An arginine juts from the helical surface of our target, a bacterial protein containing an RNA polymerase sigma-70 region 4 domain. It offers a charged tip for hydrogen bonds and a long stem for packing, and our 66-residue, three-helix minibinder starts out against it. Every structure and outcome here is computed, and none has been measured.

Target: MTAIEEMQSGLSEAEGTEDPLERARILNEKVLPAMAALRQGVIKQRALSVKEACDFGDGGGGLTYSQVASELGVSKPLIQQMVALAREIHTLRLAAKSNGSGR

Starting binder: NSEYDALEEQFQGALASNPEAMKLLTKKLPEISKLMDEAETSDPKDLIKIAKEVVKIFEEIQKKLQ

That arginine is the target's Arg39. Mutations are always in the binder, and each variant is built on and compared with the incumbent, the best design so far.

Q: Glu8 pairs with target Arg93 and hydrogen-bonds to Gln45, while Ala16's backbone bonds to target Ser49. Would predicted binding be better or worse with phenylalanine in place of Glu8 and glycine in place of Ala16?

A: Far worse, with no reliable pose. Phenylalanine cannot form the salt bridge, and glycine may loosen the first helix.

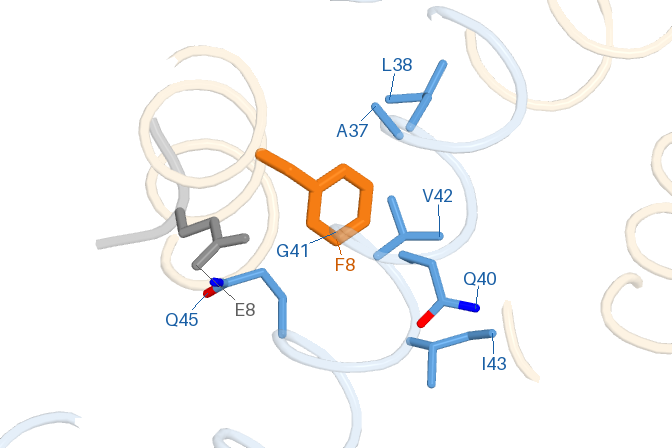
Phenylalanine in place of Glu8, overlaid on the earlier pose near target Gly41 and Gln45, with the old side chain gray, the new orange and the target blue. Dashes in these pictures mark polar contacts in a single prediction; some don't hold up in repeat predictions, and the text doesn't count them.

Q: Ser33 hydrogen-bonds to target Arg39, and Lys52 forms a salt bridge with target Glu15. With asparagine in place of Ser33 and glutamine in place of Lys52, does the variant outperform the incumbent?

A: No, it is predicted to underperform badly, and its placement is uncertain. Neutral glutamine gives up the charge pair, though asparagine may share the blame.

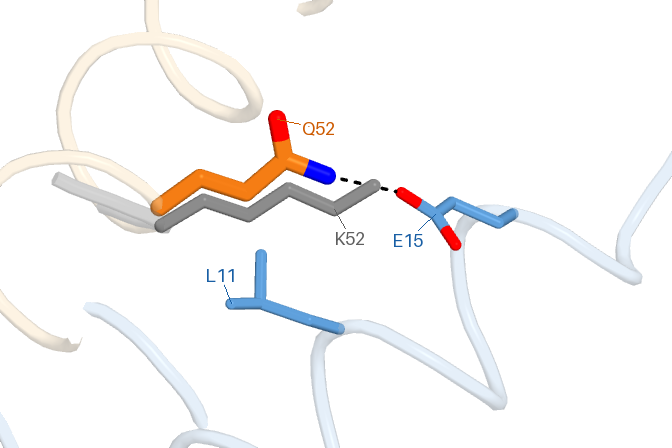
Glutamine in place of Lys52, beside target Leu11 and Glu15.

Q: Besides Glu8's salt bridge, consider Leu47, against target Leu27 and Leu32, and Glu59, hydrogen-bonded to target Gln8. If I skip asparagine in place of Glu8, tyrosine in place of Leu47 and tryptophan in place of Glu59, do I miss a better binder?

A: No, predicted binding declines steeply. Without a dependable pose, we can only suspect lost polar contacts or crowding by the rings.

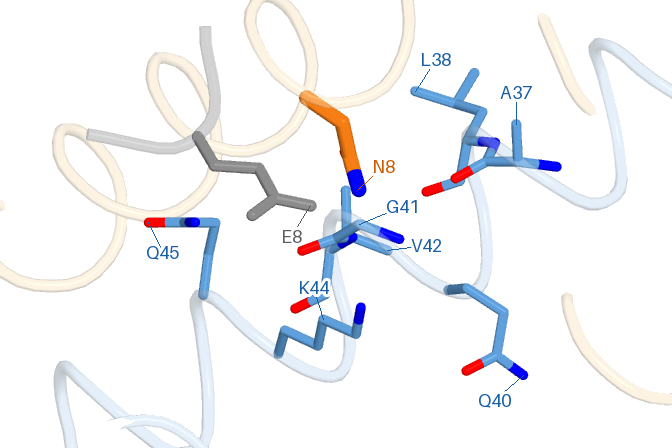
Asparagine in place of Glu8, overlaid on the earlier pose near target Gly41 and Gln45.

Q: Glu8 reaches target Arg93, Glu9 grazes target Gln45, and Ile48 packs against target Leu11, Glu15 and Leu27. Better or worse with tyrosine in place of Glu8, proline in place of Glu9 and asparagine in place of Ile48?

A: Much worse, the prediction says, with no convincing complex. Proline probably disrupts the helix, and asparagine is a poor partner for leucines.

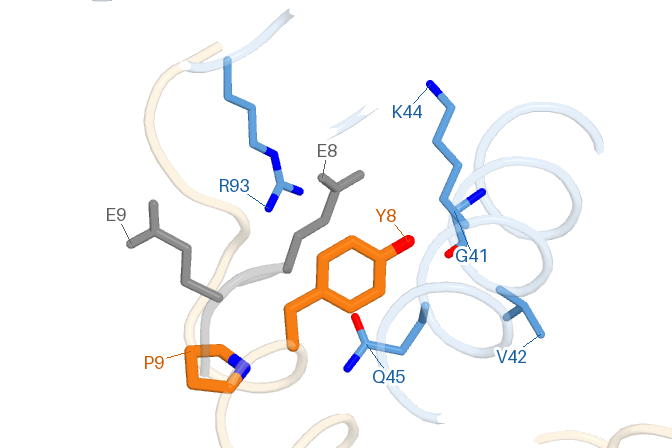
Tyrosine in place of Glu8 and proline in place of Glu9, near target Gln45 and Arg93.

Q: Met22 rests on target Ser49 and Leu72, and Lys52 pairs with target Glu15. Does leucine in place of Met22, with aspartate in place of Lys52, beat the incumbent?

A: No, it falls far behind in predicted binding and finds no trustworthy pose. Aspartate would face Glu15 with a like charge, a plausible cause.

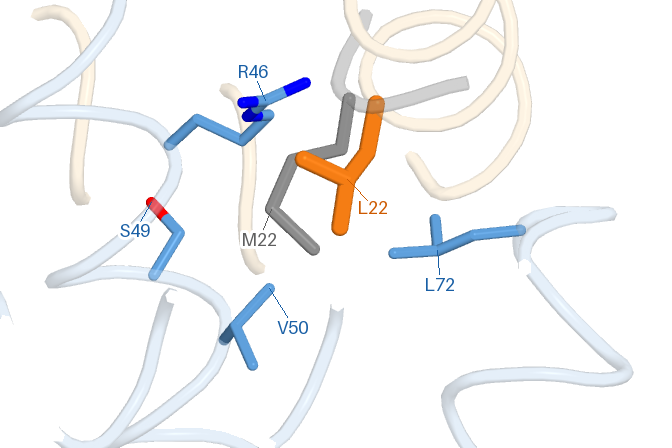
Leucine in place of Met22, near target Ser49 and Leu72.

Q: Gln12 bonds to target Gln45, Pro44 brushes target Ala24 and its neighbours, and Phe58 covers target Ile4, Leu38 and Val42. I'm tempted to drop methionine in place of Gln12, phenylalanine in place of Pro44 and isoleucine in place of Phe58. Would I regret it?

A: No, expected binding drops sharply, and the pose is unresolved. Perhaps isoleucine cannot span the hydrophobic patch that the ring covers.

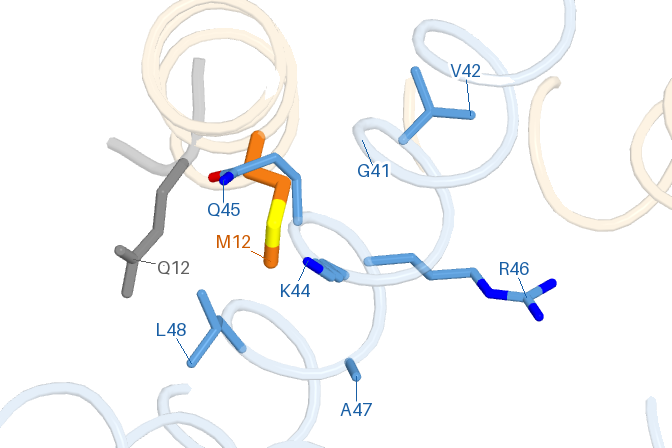
Methionine in place of Gln12, overlaid on the earlier pose near target Lys44 and Gln45.

Q: Glu8 engages target Gln45 and Arg93, while Val55 lies on target Met7 and Gln8. Would alanine in place of Glu8 and leucine in place of Val55 help or hurt?

A: They help predicted binding, and both carry forward into a new incumbent. Ala8 sits against target Gly41, and Leu55 keeps valine's partners. So the Glu8 salt bridge is dispensable here. A small residue may nestle better against glycine, and leucine favors helices, but we cannot divide the credit.

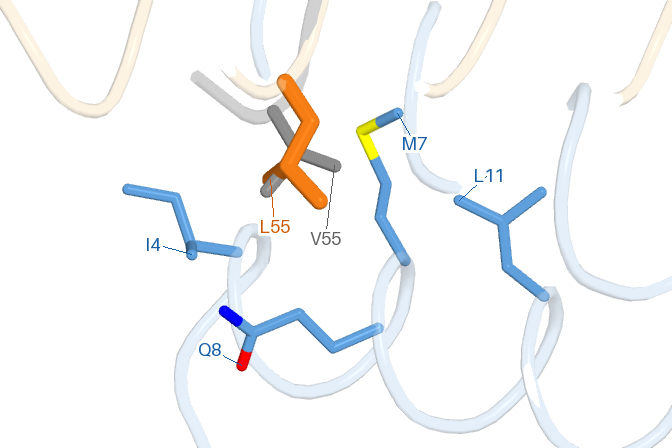
Leucine in place of Val55, beside target Met7 and Gln8.

Q: Leu7 now just skims target Ala3 and Ala37, and Gln12 packs against target Gln45. Do isoleucine in place of Leu7 and leucine in place of Gln12 outperform the incumbent?

A: No, they underperform in the prediction. Ile7 meets target Thr2, Ala3 and Glu6, and Leu12 finds target Leu38, Gly41 and Val42. But the binder shifts, and its Phe11, Leu15 and Met22 lose contacts, which may outweigh the gains.

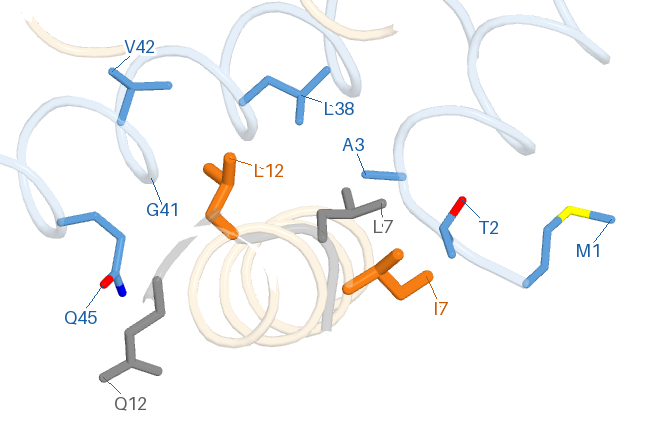
Isoleucine in place of Leu7 and leucine in place of Gln12, near target Ala3, Leu38 and Val42.

Q: Tyr4 touches target Ala37, Lys23 target Glu71 and Leu72, and Ile48 target Glu15 and Leu27. Would passing over phenylalanine in place of Tyr4, aspartate in place of Lys23 and phenylalanine in place of Ile48 cost us a better binder?

A: No, predicted binding declines. Phe4 adds target Pro33 and Ala34, and Phe48 adds target Leu11 and Ala14. Yet the pose moves, Asp23 has no stable partner, and binder Met22 leaves target Leu72. Losing the second helix's hold there may be the price.

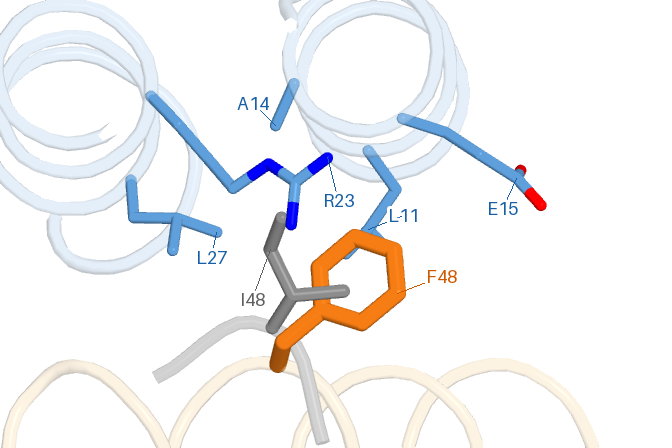
Phenylalanine in place of Ile48, among target Leu11, Ala14, Glu15 and Leu27.

Q: Phe58 lies across target Ile4, Leu38, Arg39 and Val42, and Glu59 bonds to target Gln8. Better or worse with glutamate in place of Phe58 and methionine in place of Glu59?

A: Worse, by the prediction. Glu58 retains only target Leu38, and Met59 loses the hydrogen bond. Putting a charge on a greasy patch is probably costly.

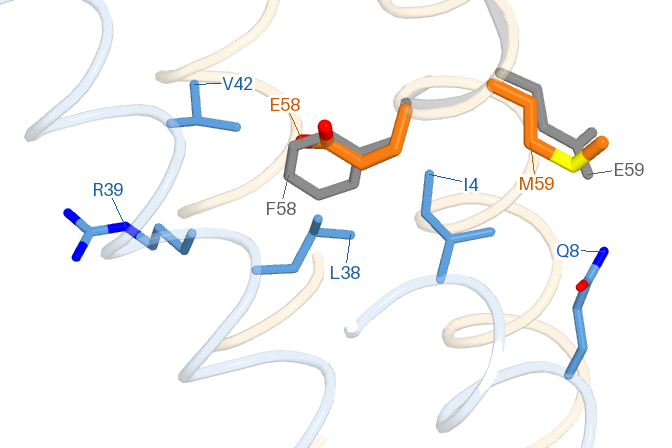
Glutamate in place of Phe58 and methionine in place of Glu59, near target Ile4, Gln8 and Leu38.

Q: Leu15 leans on target Gln45, Pro44 grazes target Arg23, Ala24 and Leu27, and Leu47 contacts target Leu27 and Leu32. Can alanine in place of Leu15, lysine in place of Pro44 and isoleucine in place of Leu47 outdo the incumbent?

A: No, modelled binding is weaker. Ala15 hardly reaches the target, Lys44 makes no lasting contact, and Ile47 keeps only target Leu27. Thinner packing is a likely explanation.

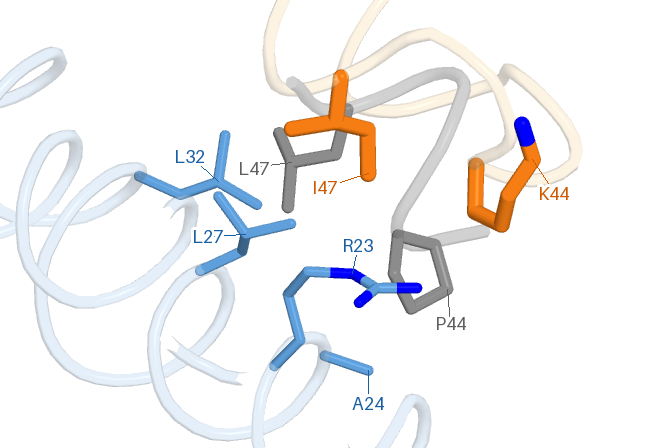
Isoleucine in place of Leu47 and lysine in place of Pro44, near target Arg23, Leu27 and Leu32.

Q: Phe11 contacts target Val42, Lys52 target Glu15, and Leu55 target Met7 and Gln8. Suppose I discard valine in place of Phe11, methionine in place of Lys52 and glycine in place of Leu55. Is a better binder lost?

A: No, predicted binding plunges, leaving no credible pose. Two hydrophobic side chains shrink and a salt bridge goes, and any of these could matter.

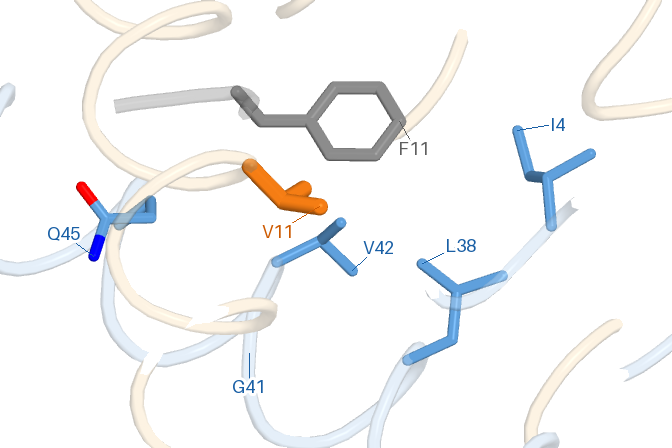
Valine in place of Phe11, overlaid on the earlier pose near target Leu38 and Val42.

Q: Glu3 sits near the like-charged target Glu6, Tyr4 on target Ala37, and Leu55 on target Met7 and Gln8. Better or worse with alanine in place of Glu3, phenylalanine in place of Tyr4 and valine in place of Leu55?

A: Far worse in the prediction, with no settled pose. The contacts do not explain so large a fall, since a repulsion disappears and valine served in the starting design.

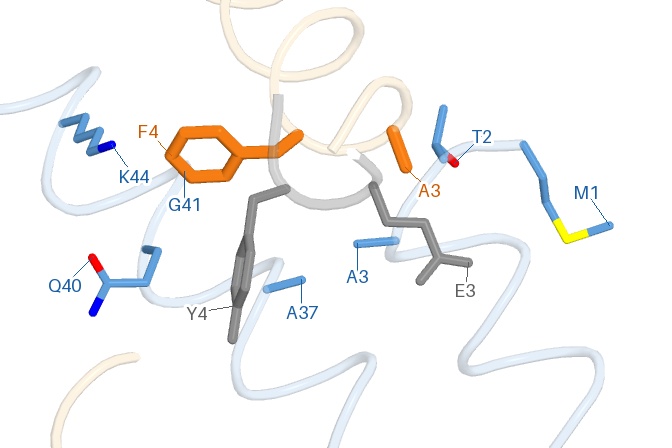
Phenylalanine in place of Tyr4 and alanine in place of Glu3, near target Ala3 and Ala37.

Q: Gln12 packs against target Gln45, and Ile32 against target Arg39. Does methionine in place of Gln12, with aspartate in place of Ile32, outperform the incumbent?

A: No, it is predicted to trail badly and cannot be placed reliably. Aspartate might seem a natural partner for arginine, but this position may need hydrophobic packing. Methionine remains a suspect too.

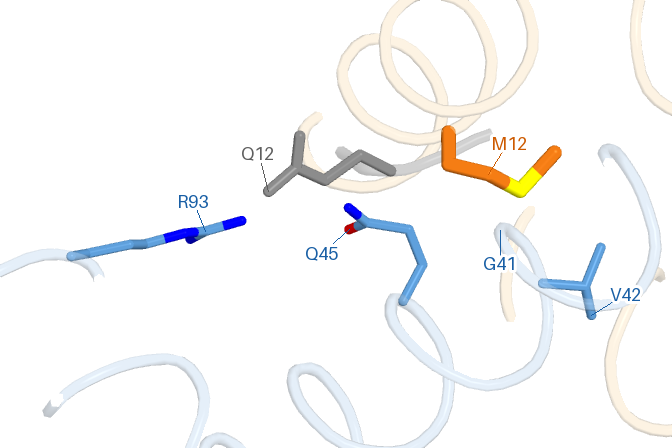
Methionine in place of Gln12, near target Gln45 and Arg93.

Q: Met22 touches target Ser49 and Leu72, Met36 touches target Met35, Ala36 and Arg39, and Thr41 has no steady partner. Would dropping alanine in place of Met22, serine in place of Met36 and alanine in place of Thr41 mean missing a better binder?

A: Yes, keep all three: predicted binding is far better, making this the incumbent. Ala22 adds target Val50, Ser36 keeps only target Met35, and Ala41 stays clear. Binder Phe11, Leu25 and Leu29 gain contacts along the target's Gly41 to Gln45 stretch, though a few others go. Smaller side chains may let the second helix seat better.

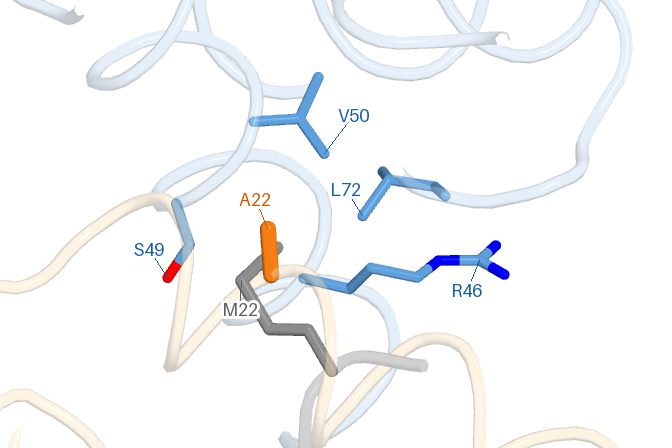
Alanine in place of Met22, near target Ser49, Val50 and Leu72.

Q: Thr26 skims target Arg46, Leu72 and Val74, Leu47 packs against target Leu27 and Leu32, and Gln62 against target Ile4. Better or worse with isoleucine in place of Thr26, glutamine in place of Leu47 and glutamate in place of Gln62?

A: Better, by the prediction, and all three stay. Ile26 packs against target Arg46, Gln47 only brushes the leucines, and Glu62 remains on target Ile4. The pose shifts, giving binder Tyr4, Leu7 and Ala8 new contacts while Phe11 loses some. Isoleucine may suit the arginine's stem, though its effect is not isolated.

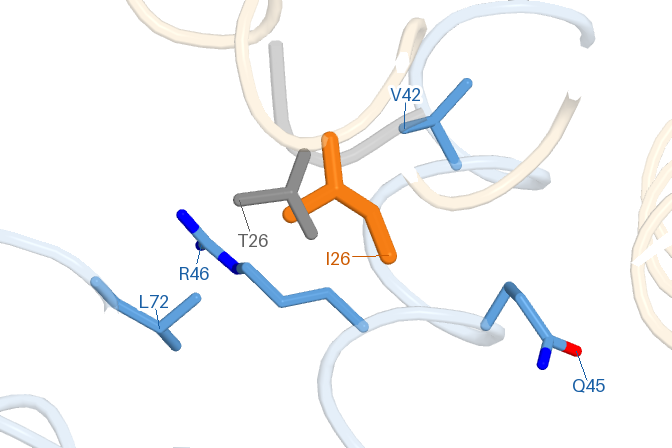
Isoleucine in place of Thr26, near target Arg46 and Leu72, with the old binder overlaid on the new pose.

That variant is the overall best, with a confidently modelled interface and far better predicted binding than the start.

Final binder: NSEYDALAEQFQGALASNPEAAKLLIKKLPEISKLSDEAEASDPKDQIKIAKEVLKIFEEIEKKLQ

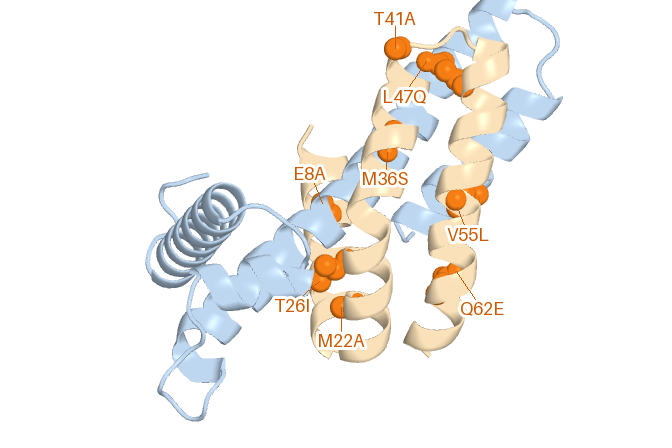
The final complex, with the target pale blue, the binder pale orange and side chains that differ from the start as orange spheres.

So what does this target want? The predictions favor hydrophobic side chains along its helices: binder Phe58 over target Ile4, Leu38 and Val42, Leu55 on Met7, Ile48 on Leu27, and Ile26 and Ile32 against Arg46 and Arg39 respectively. Polar partners complete the fit: binder Lys52 with target Glu15, Gln12 with Gln45, Glu9 with Lys44 and Arg93, and Ser33 and Asp37 with Arg39.

They also favor small residues at binder positions 8, 22 and 36. They disfavor replacing Lys52 or Gln12, putting acids at 32 or 58, and introducing glycine or proline into helices. Since every variant combines mutations, these preferences remain inferences.